# Substitutions in a minibinder against UPF0102 protein CAY53_06025

Target, UPF0102 protein CAY53_06025 from Desulfobulbus oralis (possibly one domain of it): MKKPDSRAAGRAGEAAAVRYLQAKGYKILARNFYRAFAEVDIIAQDRDTLVFVEVKARSSARYGSPAEAVTAAKRLRLSKIALEYMMQAGLEQCPARFDVIAVQLDHEGHAMHLEQIENAFETAI

Starting binder, 71 residues: SEEEEDREFLRRLLGVDPEFLERMLDFFARSPRAMRRYLRFLRFALEDRGPEVFERVERAFERLVREARRQ

The site centred on a target helix carrying R75, L76, S79, K80, L83, E84, M86 and M87, and extended to loops around E92, P95, F121 and E122. The binder faced it mainly with its second and third helices. Residue numbers above 71 belong to the target, and lower numbers belong to the binder unless marked otherwise.

All structures and effects on binding described here were computed, not measured. Each mutant was made from the best design so far, the incumbent, and compared with it.

Mutant 1. A45→L lowered predicted affinity. A45, on helix 3, had rested against target R75 and L76, and with leucine there the model could not place the binder reliably. The space that held a methyl group may have been too tight for a branched side chain. Alanine was retained.

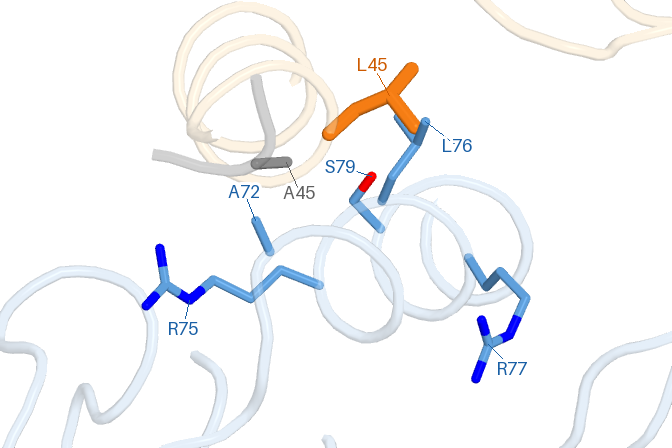
A45→L laid onto the earlier pose near target R75 and L76, with the old side chain in gray, the new one in orange and target residues in blue. Dashes in these pictures mark polar contacts in a single prediction; only those that persist from model to model count as bonds in the text.

Mutant 2. With F27→K, computed binding went down sharply. The helix 2 phenylalanine had lain against target L83, M86, M87 and E92, whereas the mutant gave no trustworthy complex. A charged amine probably suited this largely nonpolar patch poorly, even with a glutamate at its edge. The incumbent stood.

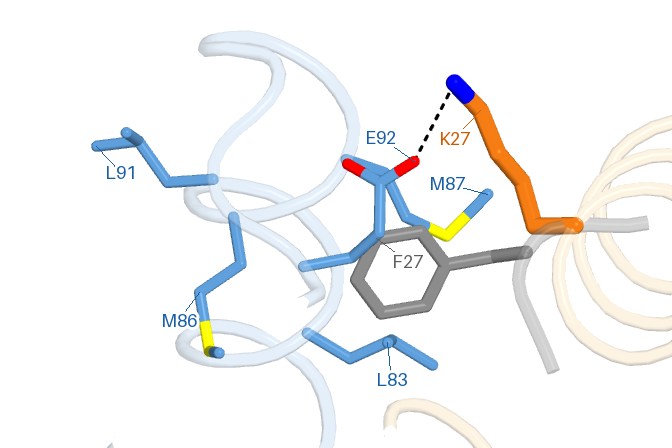
F27→K beside target L83, M86, M87, L91 and E92.

Mutant 3. L42→R made the design much less likely to bind, by the model. L42, on helix 3, had only grazed target L76 and S79, and the mutant's placement was uncertain. Such light contact did not explain so large a loss, although the leucine may have supported the binder's own core. It was kept.

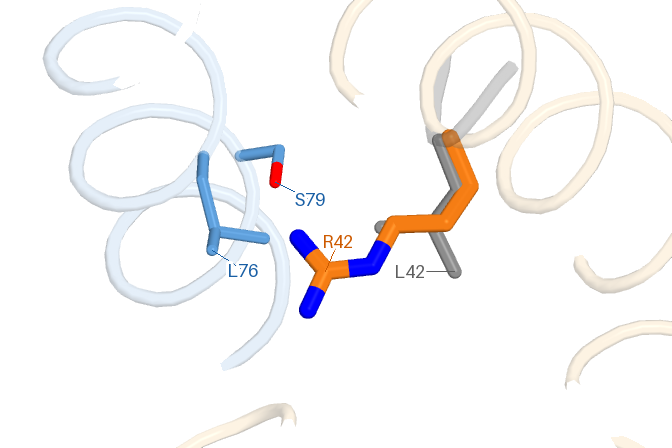
L42→R laid onto the earlier pose, with target L76 and S79.

Mutant 4. F20→V was expected to reduce affinity. The ring of F20, on helix 2, had covered target E84 and M87, and no dependable binding mode emerged without it. Valine was probably too short to span that surface, and it also favors helices only weakly. The substitution was dropped.

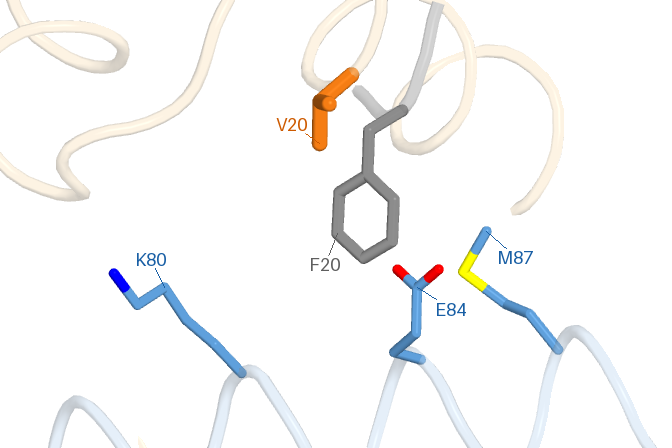
F20→V near target K80, E84 and M87.

Mutant 5. A45→K brought a large fall in predicted affinity. Where alanine had fitted against target R75 and L76, lysine left the arrangement of the two chains in doubt. Like leucine it added bulk, and its positive charge near R75 may account for the heavier penalty. The incumbent was unchanged.

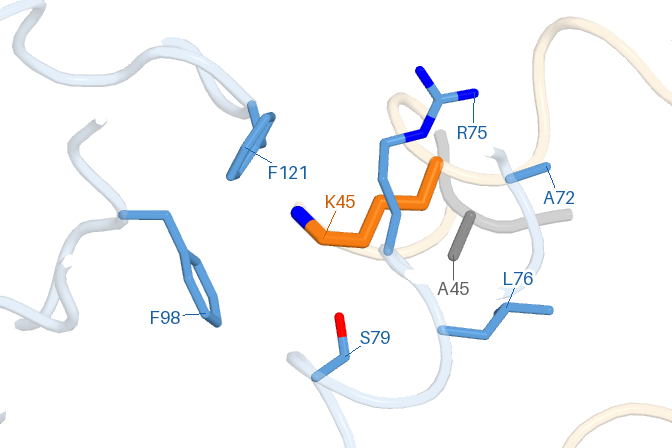
A45→K among target A72, R75, L76, S79, F98 and F121.

Mutant 6. F20→Y left computed binding about level. Tyrosine kept the packing against target M87 and formed a hydrogen bond to E84, while binder R37 gained one to the backbone of target C94. Set beside the valine result, this suggested that a large ring mattered here and that a hydroxyl was merely tolerated. F20 stayed.

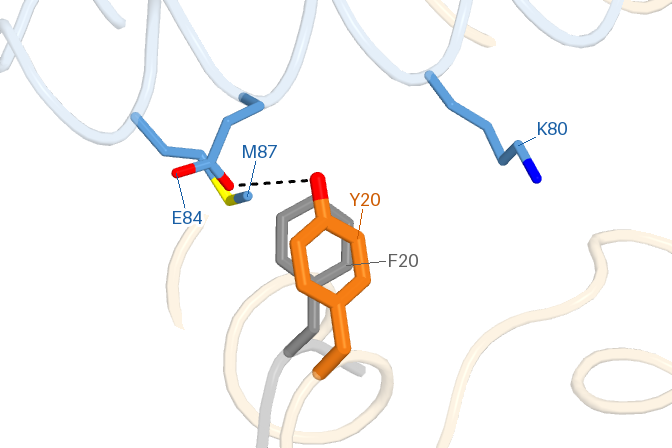
F20→Y with target K80, E84 and M87.

Mutant 7. After R23→L, the design was less likely to bind, by the model. R23, on helix 2, had made only marginal contact with target M87, and the mutant could not be docked with confidence. That contact offered little explanation, though replacing an exposed charge with a greasy side chain may have been unfavorable. Arginine remained.

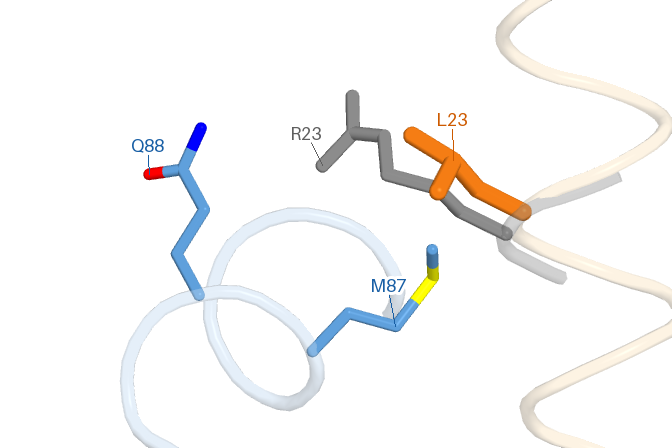
R23→L near target M87 and Q88.

Mutant 8. F27→Y was expected to enhance affinity. The ring still lay against target L83, M87 and E92, and although the M86 contact was lost, a hydrogen bond formed to the backbone of L91. Binder R37 also bonded to the backbone of target C94. Unlike lysine, tyrosine preserved the aromatic surface, and its hydroxyl could plausibly satisfy the loop at the rim of the patch. This mutant became the incumbent.

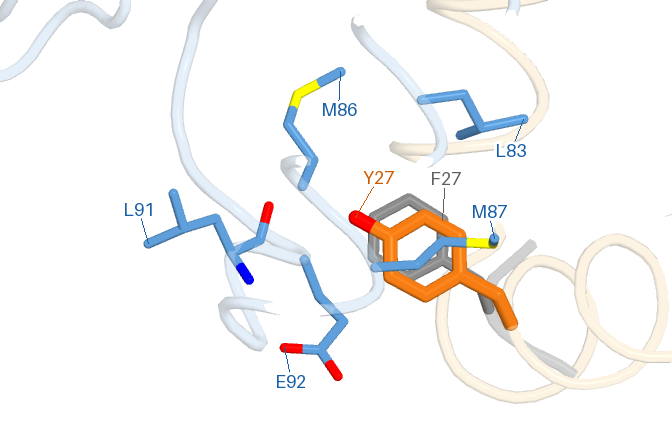
F27→Y beside target L83, M86, M87, L91 and E92.

Mutant 9. F28→H + R40→A + A45→V sent computed binding far down. In the incumbent, F28 on helix 2 had contacted target L83, R40 had just brushed T123, and A45 had sat against R75 and L76. The mutant yielded no reliable complex. A more polar ring beside L83 and extra bulk at position 45 were both plausible causes, but the three effects could not be separated. None was carried forward.

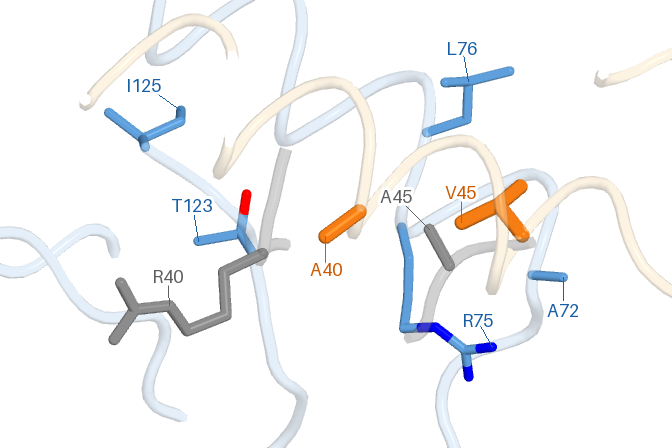
A45→V and R40→A with target A72, R75, L76, T123 and I125.

Mutant 10. Predicted affinity fell steeply with F28→W + R30→Q + A34→P. F28 had leaned on target L83, R30 had formed a salt bridge with E92, and A34 had lightly touched E92. The model no longer settled on a credible binding mode. The set enlarged a packed ring, removed a charge partner and put proline into helix 3, and any of these might have done the damage. All three were discarded.

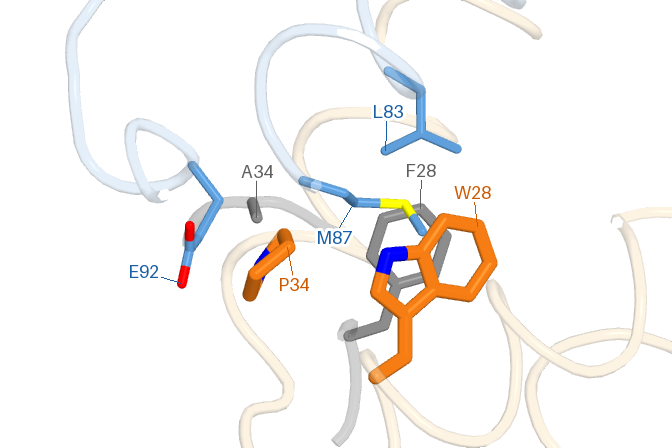
F28→W and A34→P near target L83, M87 and E92.

Mutant 11. R37→Q + A45→G + L46→F, all on helix 3, made little difference to predicted affinity. R37 had contacted target M86 and I125 and hydrogen-bonded to the backbone of C94, while glutamine lay against P95 and bonded to the backbone of A96. Glycine gave up the R75 and L76 contacts and only skimmed A72, and F46 lacked the L76 contact of leucine.

Elsewhere, binder M24 gained packing against target M87, and Y27 bonded to the backbone of E92. Gains and losses may have cancelled, but a smaller residue at position 45 was tolerated, at least in this combination. The incumbent held.

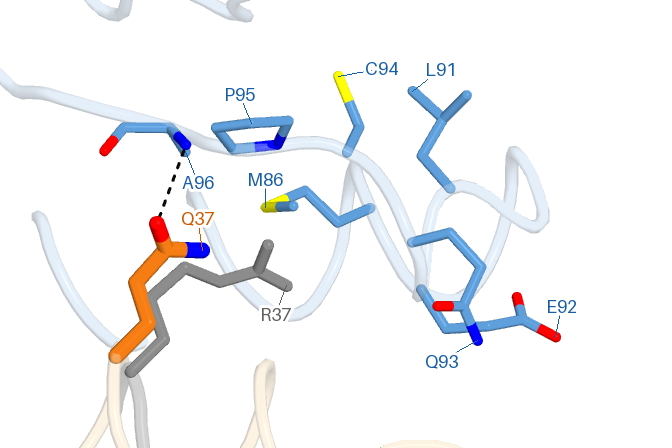
R37→Q beside target M86 and the stretch from L91 to A96.

Mutant 12. F44→K reduced predicted affinity. In the incumbent, this helix 3 ring had made only glancing contact with target R75, F121 and E122. Lysine packed against E122 alone, without a salt bridge, and binder Y27 lost its hydrogen bond to the backbone of target L91. A positive charge close to R75 may have been unwelcome, though the local contacts did not settle the cause. F44 was kept.

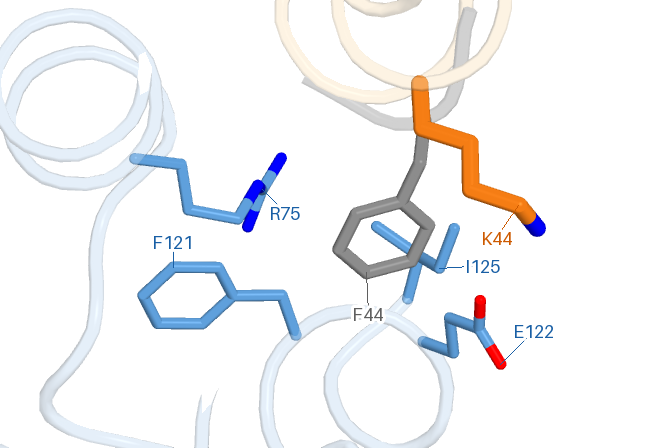
F44→K near target R75, F121, E122 and I125.

Mutant 13. With F41→W, computed binding went up. The helix 3 phenylalanine had contacted target R75, S79, F98 and F121. Tryptophan kept S79 and F98 and exchanged the other two for A82 and A96. Binder R37 also packed against target A96, and R33 gained a hydrogen bond to the backbone of Q93. The larger indole probably filled the space between the target's helix and strand more completely, where two alanines left room. This became the new incumbent.

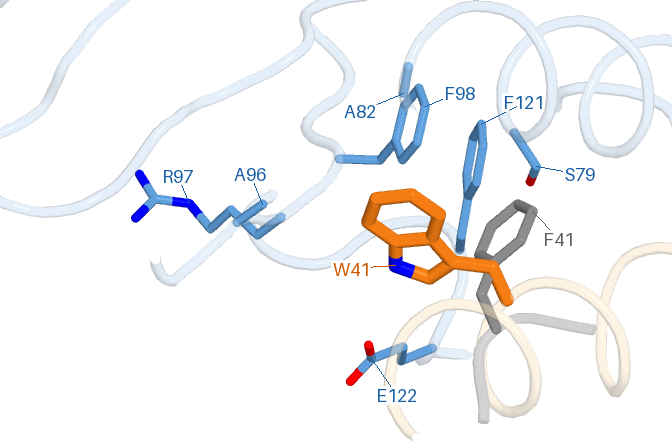
F41→W among target S79, A82, A96, R97, F98, F121 and E122.

Mutant 14. F20→Y + R37→W + Y38→R was expected to reduce affinity greatly. F20 had covered target E84 and M87, R37 had contacted M86 and A96 and bonded to the backbone of C94, and Y38 had lain across S79 and L83. The mutant's placement was unreliable. Because F20→Y alone had been neutral in an earlier background, suspicion fell on the other two, which put a rigid ring at the loop and a charge beside L83. The set was rejected.

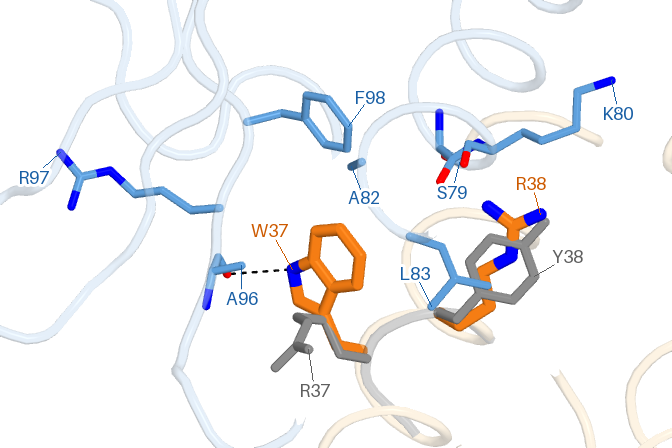
R37→W and Y38→R with target S79, K80, A82, L83, A96, R97 and F98.

Mutant 15. M24→A + Y27→F + P32→S raised predicted affinity. M24 had packed against target L83 and M87, which alanine scarcely reached. The restored F27 lost the hydrogen bond to the backbone of L91 but kept L83, M87, L91 and E92 and regained M86. Position 32, at the start of helix 3, had no lasting target contact as either proline or serine.

Elsewhere, binder F20 reached target L83, R23 formed a salt bridge with E84, and the F44 backbone bonded to R75. Trimming M24 may have let helix 2 settle differently, but no single substitution could be credited. Tyrosine's earlier advantage did not make it necessary in this background. All three were carried into the new incumbent.

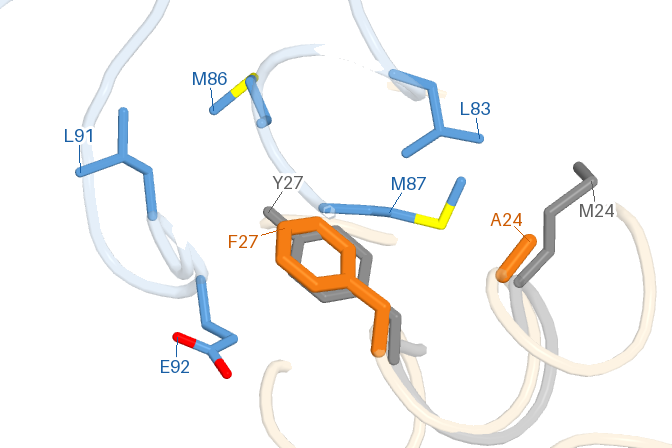
Y27→F and M24→A beside target L83, M86, M87, L91 and E92.

Mutant 16. Computed binding hardly moved with F44→T. Threonine kept the packing against target F121 and E122, and a hydrogen bond to the backbone of F121 replaced the one from the F44 backbone to R75. Binder W41 gained contacts with target F52 and R97 and a hydrogen bond to E122. A ring thus seemed dispensable at position 44, where a small neutral residue was accepted although lysine earlier had not been. F44 remained.

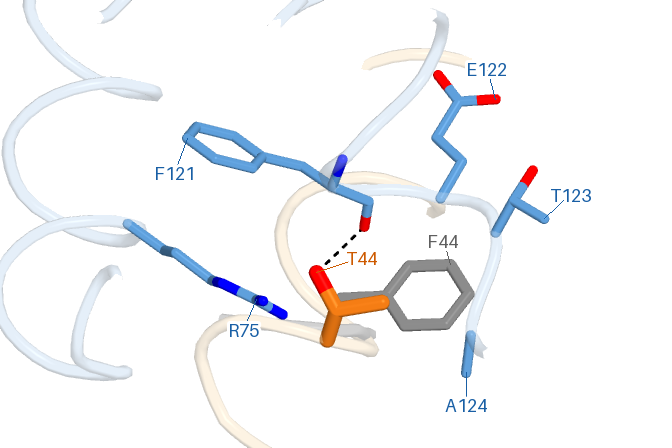
F44→T near target R75, F121, E122, T123 and A124.

Mutant 17. R66→E was expected to leave affinity essentially unchanged. Neither residue at this helix 4 position made a persistent target contact, which probably explained why a full charge reversal had so little effect. It was not adopted.

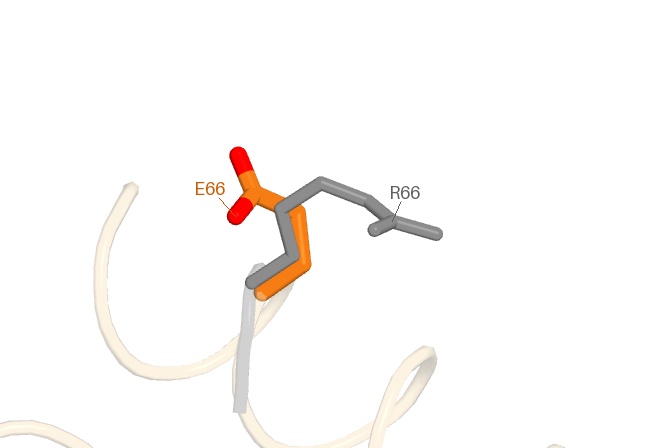
R66→E, with no target residue close enough to be drawn.

Mutant 18. L14→V left the design about as likely to bind, by the model. The backbone of L14, on helix 1, had hydrogen-bonded to target K80, whereas valine only grazed L76. The salt bridge between binder E47 and target R75 also disappeared. These peripheral polar contacts apparently contributed little. The incumbent stood.

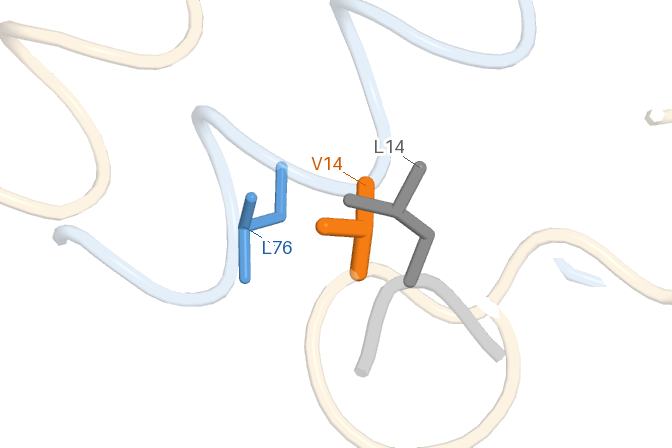
L14→V near target L76.

Mutant 19. R23→F + R37→M + W41→R caused a large drop in computed binding. The binder adopted a different pose. F23 lay against target F37, K80, L83 and E84, in place of arginine's E84 salt bridge and M87 contact. M37 met M87, G90 and E92, losing M86, A96 and the bond to C94. R41 left the S79, A82, A96 and F98 pocket, bonding instead to the backbones of E92 and C94 and touching E92 and I125. Loss of the indole may have unseated the binder, but the other substitutions could have contributed. None was kept.

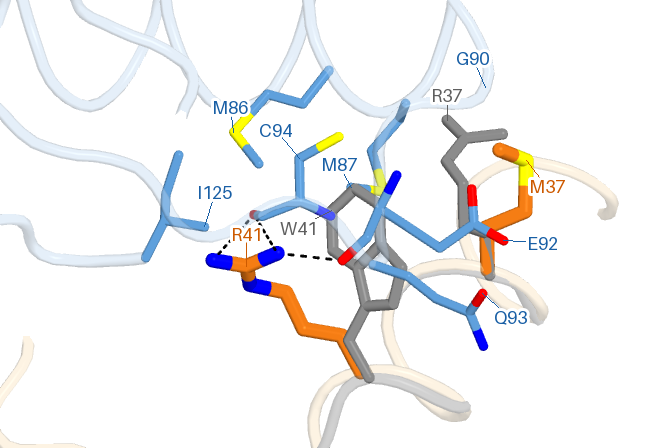
W41→R and R37→M, with the old binder laid onto the new pose, near target M86, M87, G90, E92, Q93, C94 and I125.

The best design overall was mutant 15, which differed from the start by M24→A + P32→S + F41→W. Its predicted affinity was far higher than that of the starting binder, and its interface was modelled with confidence.

Final binder: SEEEEDREFLRRLLGVDPEFLERALDFFARSSRAMRRYLRWLRFALEDRGPEVFERVERAFERLVREARRQ

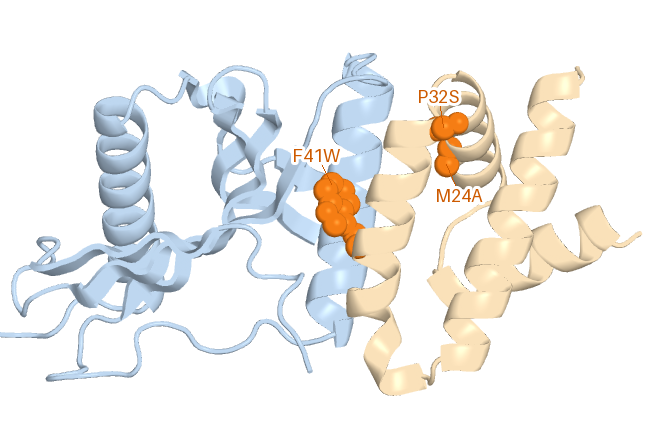
The whole final complex, with the target in pale blue, the binder in pale orange and the side chains that differ from the start as orange spheres.

For this target, the predictions favored aromatic side chains over two largely nonpolar areas. One was the helix face around L83, M86 and M87, covered by phenylalanine or tyrosine at binder positions 20 and 27. F28 and Y38 also lay against L83, although they were changed only in combinations. The other was the pocket of S79, A82, A96 and F98, where tryptophan at position 41 was preferred to phenylalanine.

Around these areas, the favored design paired binder R23 with target E84, R30 with E92 and R40 with E122, while R37 bonded to the backbone of C94. Of these arginines, only R23 was tested alone, and it was preferred to leucine. Position 45 favored a very small residue against R75 and L76, position 44 accepted phenylalanine or threonine, and positions 14 and 66 tolerated the substitutions tried. The predictions argued against shrinking position 20 to valine, enlarging position 45, or placing a positive charge at positions 27, 42, 44 or 45.